# Nanobody interface edits against holo-[acyl-carrier protein] synthase

The target was holo-[acyl-carrier protein] synthase from Bacillaceae.

Target sequence: MIMGIGIDITELERWHDNKVSRKVFTHSELQWCKGEPDKYAIIWSIKEAVVKALGTGFRNNITWRDIEVINYQNNYLVKLSENVMNTFKINYNRDVFWVNVTKTNDMVLAQVIWERY

Starting nanobody, numbered sequentially rather than by an antibody scheme: QVQLQESGGGLVQAGGSLRLSCAASGGTFFIRTMAWFRQAPGKAREFAAGILIPGGRTDYEDSVKGRFTISRDNAKNTMYLQMNSLKPEDTAVYYCAAGLELASYADWNPDKYDYWGKGTQVTVSS

The predicted pose of the binder on its target:
Amino acid sequence: MIMGIGIDITELERWHDNKVSRKVFTHSELQWCKGEPDKYAIIWSIKEAVVKALGTGFRNNITWRDIEVINYQNNYLVKLSENVMNTFKINYNRDVFWVNVTKTNDMVLAQVIWERY
Amino acid sequence: QVQLQESGGGLVQAGGSLRLSCAASGGTFFIRTMAWFRQAPGKAREFAAGILIPGGRTDYEDSVKGRFTISRDNAKNTMYLQMNSLKPEDTAVYYCAAGLELASYADWNPDKYDYWGKGTQVTVSS
Repeated sequence: MIMGIGIDITELERWHDNKVSRKVFTHSELQWCKGEPDKYAIIWSIKEAVVKALGTGFRNNITWRDIEVINYQNNYLVKLSENVMNTFKINYNRDVFWVNVTKTNDMVLAQVIWERY
Repeated sequence: QVQLQESGGGLVQAGGSLRLSCAASGGTFFIRTMAWFRQAPGKAREFAAGILIPGGRTDYEDSVKGRFTISRDNAKNTMYLQMNSLKPEDTAVYYCAAGLELASYADWNPDKYDYWGKGTQVTVSS
């Protein structure tokens, strides 16, 4: 069953000014990005799309760092904090967050589908 | 990294039973698929049984259907293979495997698995 869908678009130029907030990105995300604006845009858009799929915005003490994005073998995986998992009754034995990213010359589009089996 | 450890192998007479276990540790929340593969001497590694972590759906190679049952204890991050009515043809090294992608029922290809155990020997005597 689809529990939620989230889509986010961000302009790449927004990320060229090196205004990276450590309150948004985890240490591991910063290490992966290594100052590359396109990578910051990807991580940001995935986090936005996840929050939209959850349907709550940044309420219930949910912060950007509660959603960690991990790149693995050309895929993006979403690791959720214990706070988010408890709030939404998420269990990786039944819940999957599908992530797709499309990048143009000017923009990043992230699409997230939260499916519960 | 995910680490997989098999146990429960051994020597058994034909018609007997064994239960294999595969304990998973490390960053297991990204695992989507787990499976048992087996390799007899001089043969390619072949699919025996698999389980999809989301939803718990199972699939079996035809020669083991009705005799083998795969299951998983989510709390212990442990997969099991109950092997009944064992035949000498079941003699092989049994490997636990885990992958980050959902396998289709038509595509339990060993090349799609990211993590492997060291294997446990199952020997079925006549």

All structures and binding outcomes described here were computational predictions, and none was measured.

## The three binding loops

In round 1, the CDR3 edit Y113M left predicted binding essentially unchanged, and the starting design remained the parent sequence. Neither tyrosine nor methionine at this position held a steady contact with the target. Elsewhere, binder Glu101 gained a hydrogen bond and packing with target Asn75, to no evident benefit.

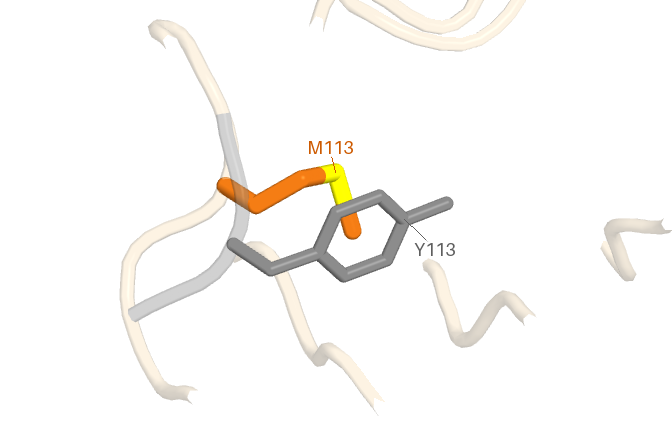
Y113M, with the old side chain gray and the new one orange; target residues, blue in these close-ups, are too distant to be drawn. These views use one predicted model apiece and draw its polar contacts as dashes; some don't hold up in repeat predictions, and the text doesn't count them.

Round 2 introduced F30W/P54W, which was disfavored by the calculation. In the parent sequence, Phe30 of CDR1 lay against Ile70 and Leu77 on the target's strands, while Pro54 of CDR2 met target Val96 and Tyr117. The variant could not be placed reliably. Either tryptophan may have been too bulky for its site.

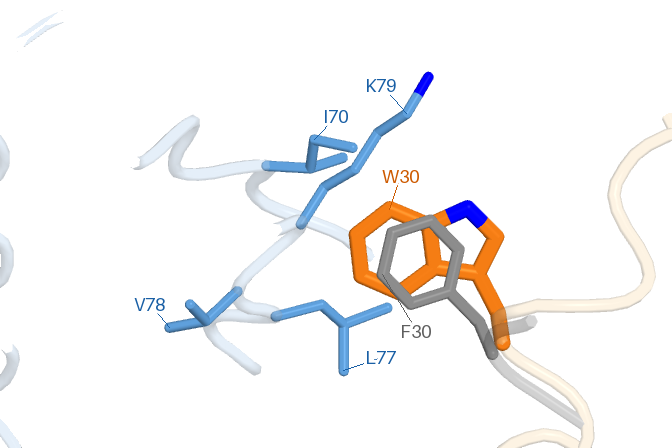
F30W near target Ile70, Leu77, Val78 and Lys79, with the variant laid onto the earlier design's pose.

The round 3 variant, F29D/I53Q/Y115M, ranked lower and had no well-defined binding mode. Binder Phe29 had rested on target Lys79 and Tyr92, Ile53 had met target Asn93, and Tyr115 had grazed target Tyr72. Aspartate offers little nonpolar surface to replace a phenyl ring, a plausible cost, although the other edits could equally have contributed.

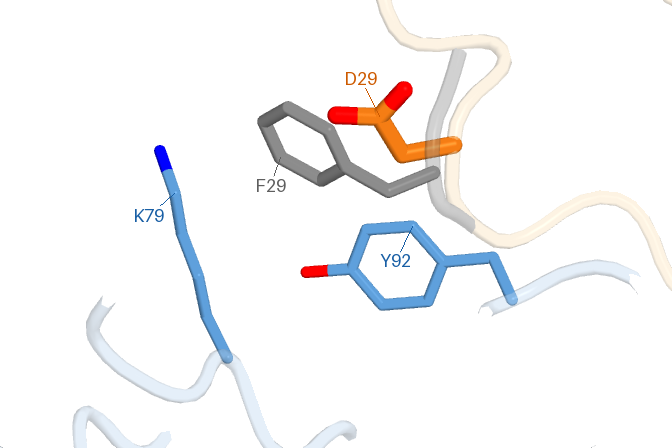
F29D beside target Lys79 and Tyr92.

F29W/F30Y/R32W/I53Q, in round 4, was also a poorer predicted binder. It enlarged both CDR1 phenylalanines, replaced the arginine lying on target Val96, and put a polar side chain opposite target Asn93. With so many contacts altered and no dependable model of the complex, no single edit could be blamed.

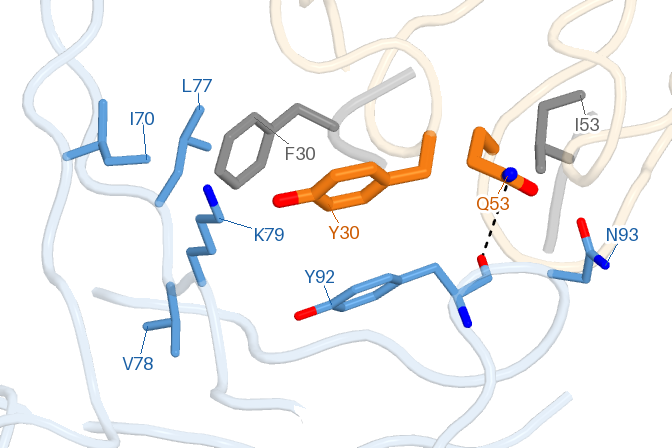
F30Y and I53Q with target Ile70, Leu77, Val78, Lys79, Tyr92 and Asn93.

In round 5, E101P/D114Y ranked level with the parent sequence and was not kept. In CDR3, proline gave up the faint contact of Glu101 with target Asn75, whereas Tyr114 settled against target Tyr72 and Gln73, which aspartate had only brushed. Binder Phe29 also reached target Leu77. The added packing either mattered little or was offset by the proline.

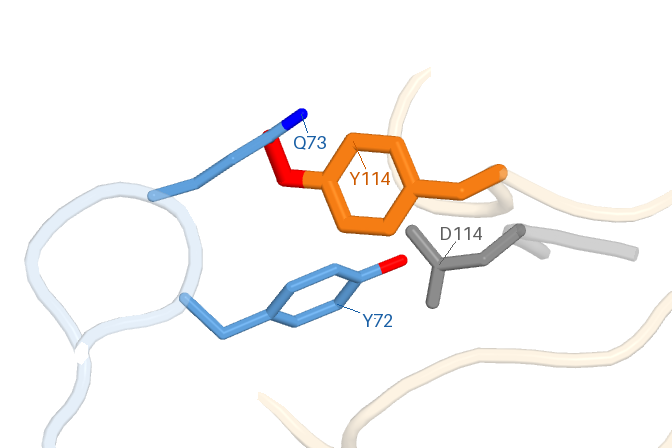
D114Y next to target Tyr72 and Gln73.

Round 6 tested I53L/P54R/L102I, which was predicted to impair binding. The original residues had contacted target Asn93, the Val96 and Tyr117 pair, and Trp98, respectively, but the variant's placement was uncertain. Exchanging a compact, rigid proline for a long, charged arginine was the most drastic edit, though even swaps between leucine and isoleucine alter side-chain shape.

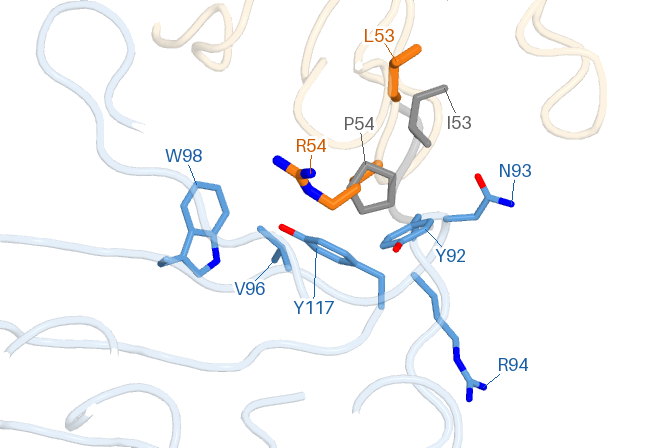
P54R and I53L with target Tyr92, Asn93, Arg94, Val96, Trp98 and Tyr117.

## CDR1 and the target's strands

The edits of round 7, F29W/Y115F, were superior by the score, and the variant became the parent sequence. Binder Trp29 kept the contacts with target Lys79 and Tyr92 and extended over Ile70, Leu77 and Val78. The broader indole ring appeared well suited to this largely nonpolar surface. Binder Phe115 also sat more fully on target Tyr72 than tyrosine had, so this round alone could not apportion the gain.

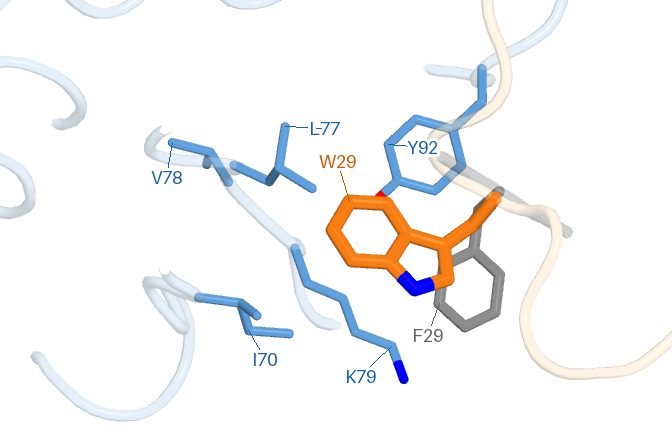
F29W against target Ile70, Leu77, Val78, Lys79 and Tyr92.

R32L/I53H ranked far lower in round 8. Binder Arg32 had lain on target Val96, and Ile53 had lightly touched target Tyr92 and Asn93. No credible complex emerged for the variant. Leucine might seem a natural partner for valine, but it sacrificed the arginine's reach and charge, while histidine introduced a polar ring beside the target loop. Either could have been responsible.

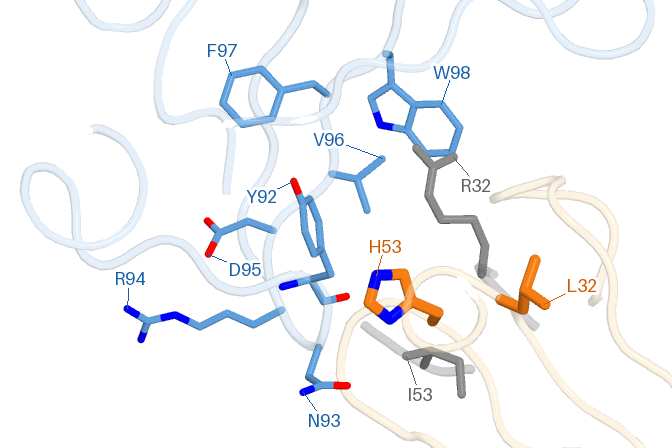
I53H and R32L near target Tyr92, Asn93, Arg94, Asp95, Val96, Phe97 and Trp98, with the variant laid onto the earlier design's pose.

In round 9, the calculation favored R32K/L102P/A103I/D114F, and all four edits were carried forward. Binder Lys32 stayed on target Val96 and added a hydrogen bond to the backbone of target Tyr92. Pro102 retained the leucine's contacts with target Trp98 and Tyr117 and also reached Val96, consistent with the affinity of proline rings for aromatic faces in general. Binder Phe114 made fuller contact with target Gln73, while Ile103, like the alanine before it, had no stable partner. These gains apparently outweighed the loss of both the Trp29 contact with target Leu77 and the hydrogen bond from framework Arg72 to target Asn93.

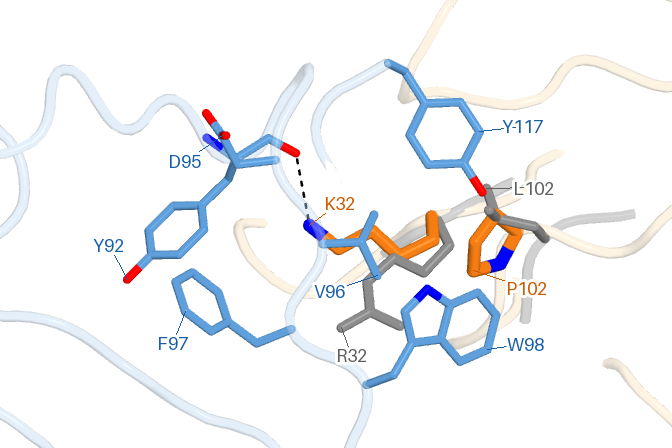
L102P and R32K with target Tyr92, Asp95, Val96, Phe97, Trp98 and Tyr117.

Round 10 combined W29E/I53Y/P54W/F114L and gave a much poorer predicted binder, with no settled orientation. It put a charge in place of the indole covering target Ile70, Val78, Lys79 and Tyr92, enlarged both CDR2 residues facing target Asn93, Arg94, Val96 and Tyr117, and removed the ring beside target Gln73. Lost packing and crowding were both plausible causes.

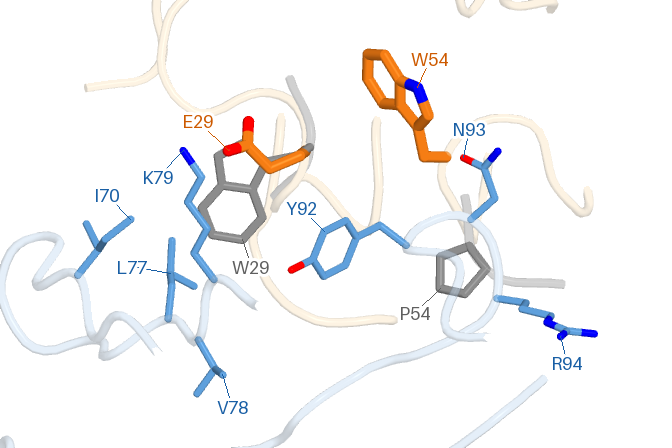
W29E and P54W with target Ile70, Leu77, Val78, Lys79, Tyr92, Asn93 and Arg94.

The reversion W29F, made alone in round 11, was inferior by the score. Phenylalanine still met target Ile70, Lys79 and Tyr92 but no longer reached Val78, and the return of the hydrogen bond between binder Arg72 and target Asn93 did not compensate. This isolated a preference for tryptophan at position 29, probably because it covered more of the strand surface.

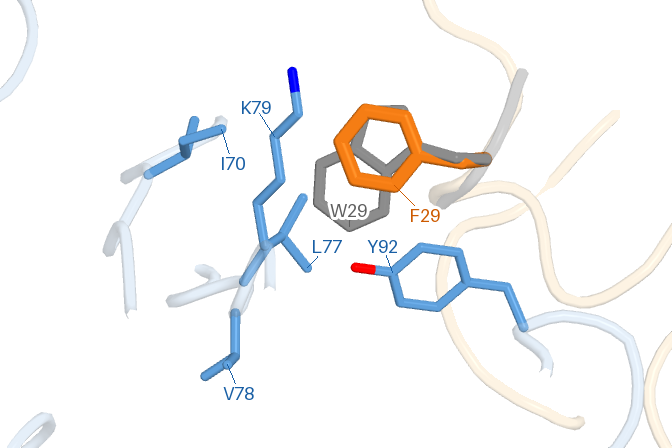
W29F beside target Ile70, Leu77, Val78, Lys79 and Tyr92.

## CDR2 and the Asn93 loop

In round 12, P54D was strongly disfavored. Binder Pro54 had nestled against target Arg94, Val96 and Tyr117, whereas the aspartate variant could not be positioned with confidence. A nearby arginine was evidently not enough to make an acidic residue suitable. The site probably depended on the proline's compact nonpolar ring, its restraint of the backbone, or both.

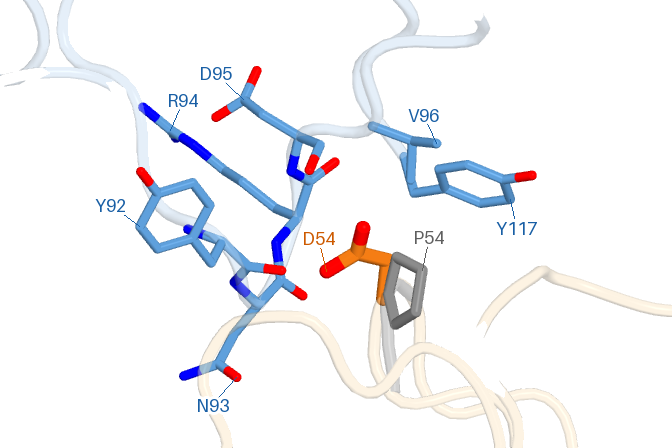
P54D near target Tyr92, Asn93, Arg94, Asp95, Val96 and Tyr117, with the variant laid onto the earlier design's pose.

I53P, in round 13, was predicted to impair binding severely. Binder Ile53 had contacted only target Asn93, yet its replacement left no trustworthy binding mode. That modest contact hardly explained so large an effect. A second proline directly before Pro54 may have distorted CDR2, suggesting that isoleucine helped to maintain the loop's shape.

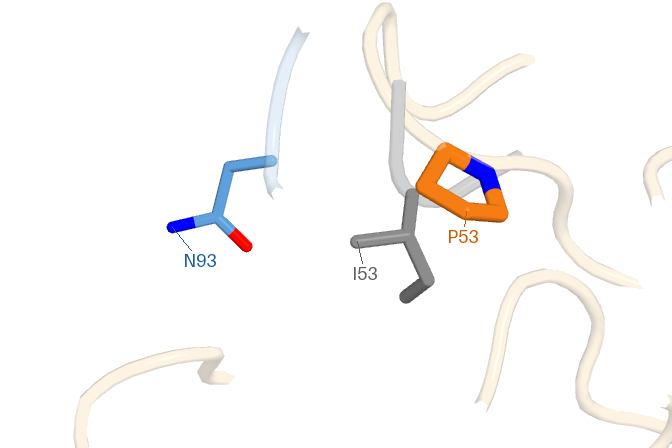
I53P opposite target Asn93.

## CDR3 and the neighboring loops

Round 14 introduced E101S, which ranked higher and was adopted into the parent sequence. Binder Glu101 had only skimmed target Asn75, while serine lay against target Trp98. As the sole edit, it accounted for the gain. A small, uncharged side chain presumably fitted beside the indole more readily than a long carboxylate, although the proline of round 5 suggested that removing the charge might not suffice.

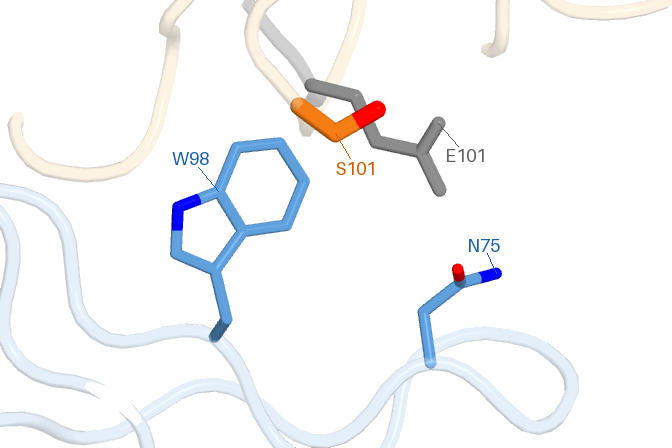
E101S with target Asn75 and Trp98.

In round 15, F30Y/L52R/P54L/F114I was far inferior by the score, despite forming new contacts. Binder Tyr30 kept the packing on target Tyr72 and Leu77 and added a hydrogen bond to Tyr72, and Leu54 added target Asn93 to the proline's partners. Binder Ile114 stayed on target Gln73, and position 52 remained without a steady contact. However, binder Lys32 lost its hydrogen bond to the target Tyr92 backbone, and Ile53 came away from target Asn93. The fit along this target loop may therefore have suffered, though the responsible edit was not isolated.

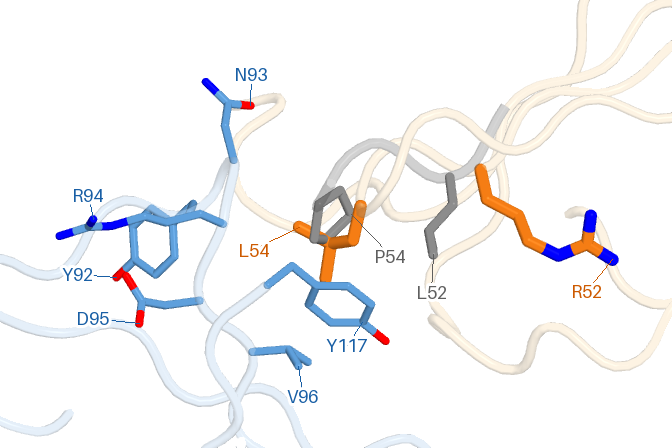
P54L and L52R with target Tyr92, Asn93, Arg94, Asp95, Val96 and Tyr117.

The single reversion F115Y gave a poorer predicted binder in round 16. Binder Phe115 had by then no consistent target contact, whereas tyrosine both packed against and hydrogen-bonded to target Tyr72, and binder Ile103 gained a contact with target Trp98. The contacts did not explain the decline, which showed that an extra modelled hydrogen bond need not help.

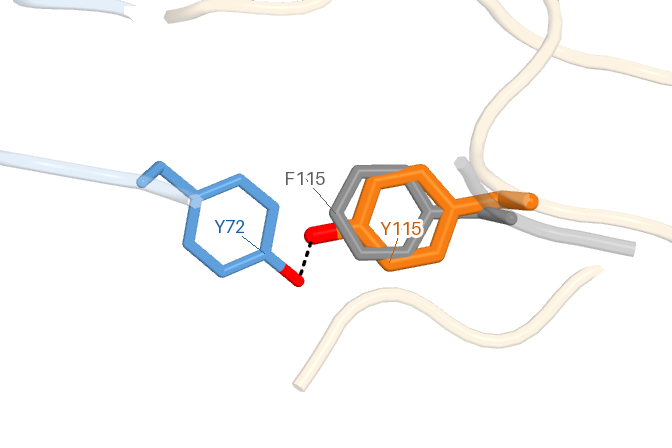
F115Y beside target Tyr72.

In round 17, L52N/L100M/F115Q was predicted to improve binding and became the parent sequence. Binder Met100 preserved the leucine's contacts with target Tyr72 and Asn75 and extended to Leu77, as a longer, flexible side chain might. Positions 52 and 115 had no steady partners before or after. Elsewhere, binder Trp29 regained target Leu77 and Pro54 reached target Asn93, while Phe114 left target Gln73. Methionine offered the most direct explanation, but indirect effects of the other edits could not be excluded.

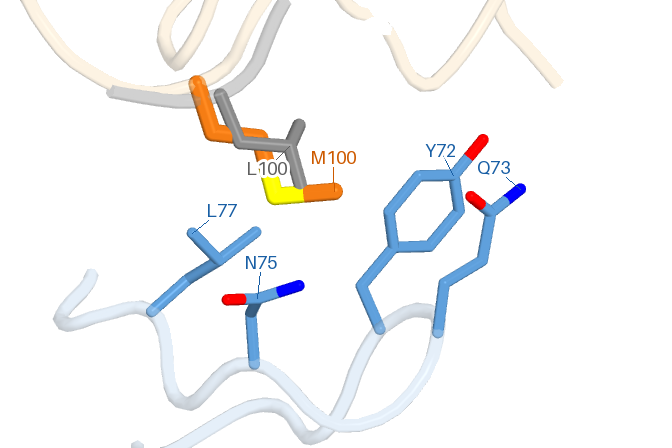
L100M with target Tyr72, Gln73, Asn75 and Leu77.

## The interface as a whole

The round 17 variant was the best design overall, ranking far higher than the start with a confidently predicted interface. It carried F29W/R32K/L52N/L100M/E101S/L102P/A103I/D114F/Y115Q.

Final sequence: QVQLQESGGGLVQAGGSLRLSCAASGGTWFIKTMAWFRQAPGKAREFAAGINIPGGRTDYEDSVKGRFTISRDNAKNTMYLQMNSLKPEDTAVYYCAAGMSPISYADWNPDKYFQWGKGTQVTVSS

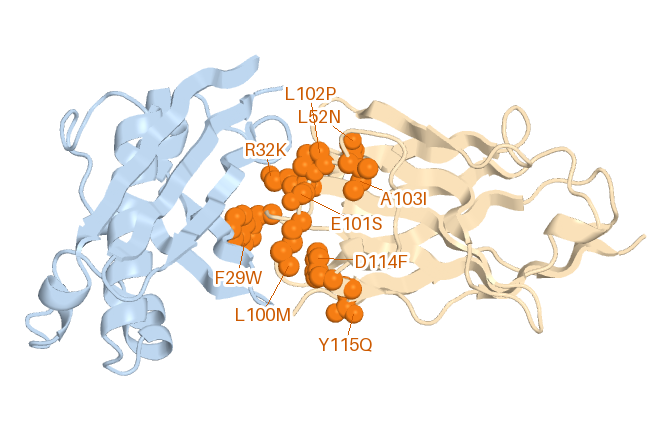
The whole final complex, with the target pale blue, the binder pale orange and side chains that differ from the start shown as orange spheres.

The predictions favored a binder that covered two largely nonpolar patches and fitted closely along the target's Asn93 loop. On the first patch, binder position 29 was best served by tryptophan, spanning target Ile70, Leu77, Val78, Lys79 and Tyr92. Binder Phe30 and Met100 shared target Tyr72 and Leu77, and Phe114 ended up against Tyr72. On the second, formed by target Val96, Trp98 and Tyr117, the favored design used compact binder residues: Pro54, Ser101 and Pro102. Binder Lys32 lay on target Val96 and hydrogen-bonded to the backbone of target Tyr92 and Asp95, while Ile53 and framework Asn74 met target Asn93.

Single edits supported tryptophan over phenylalanine at binder position 29, isoleucine over proline at 53, proline over aspartate at 54, serine over glutamate at 101, and phenylalanine over tyrosine at 115, where glutamine was also accommodated. Lys32, Met100, Pro102 and Phe114 were favored only in combination. The calculation argued most consistently against replacing Ile53 or Pro54, since every variant that did so ranked lower. Acidic residues at 29 and larger rings at 30 also appeared only in disfavored variants, though always alongside other edits. New hydrogen bonds to target Tyr72 or Asn75 were not in themselves a sign of better predicted binding.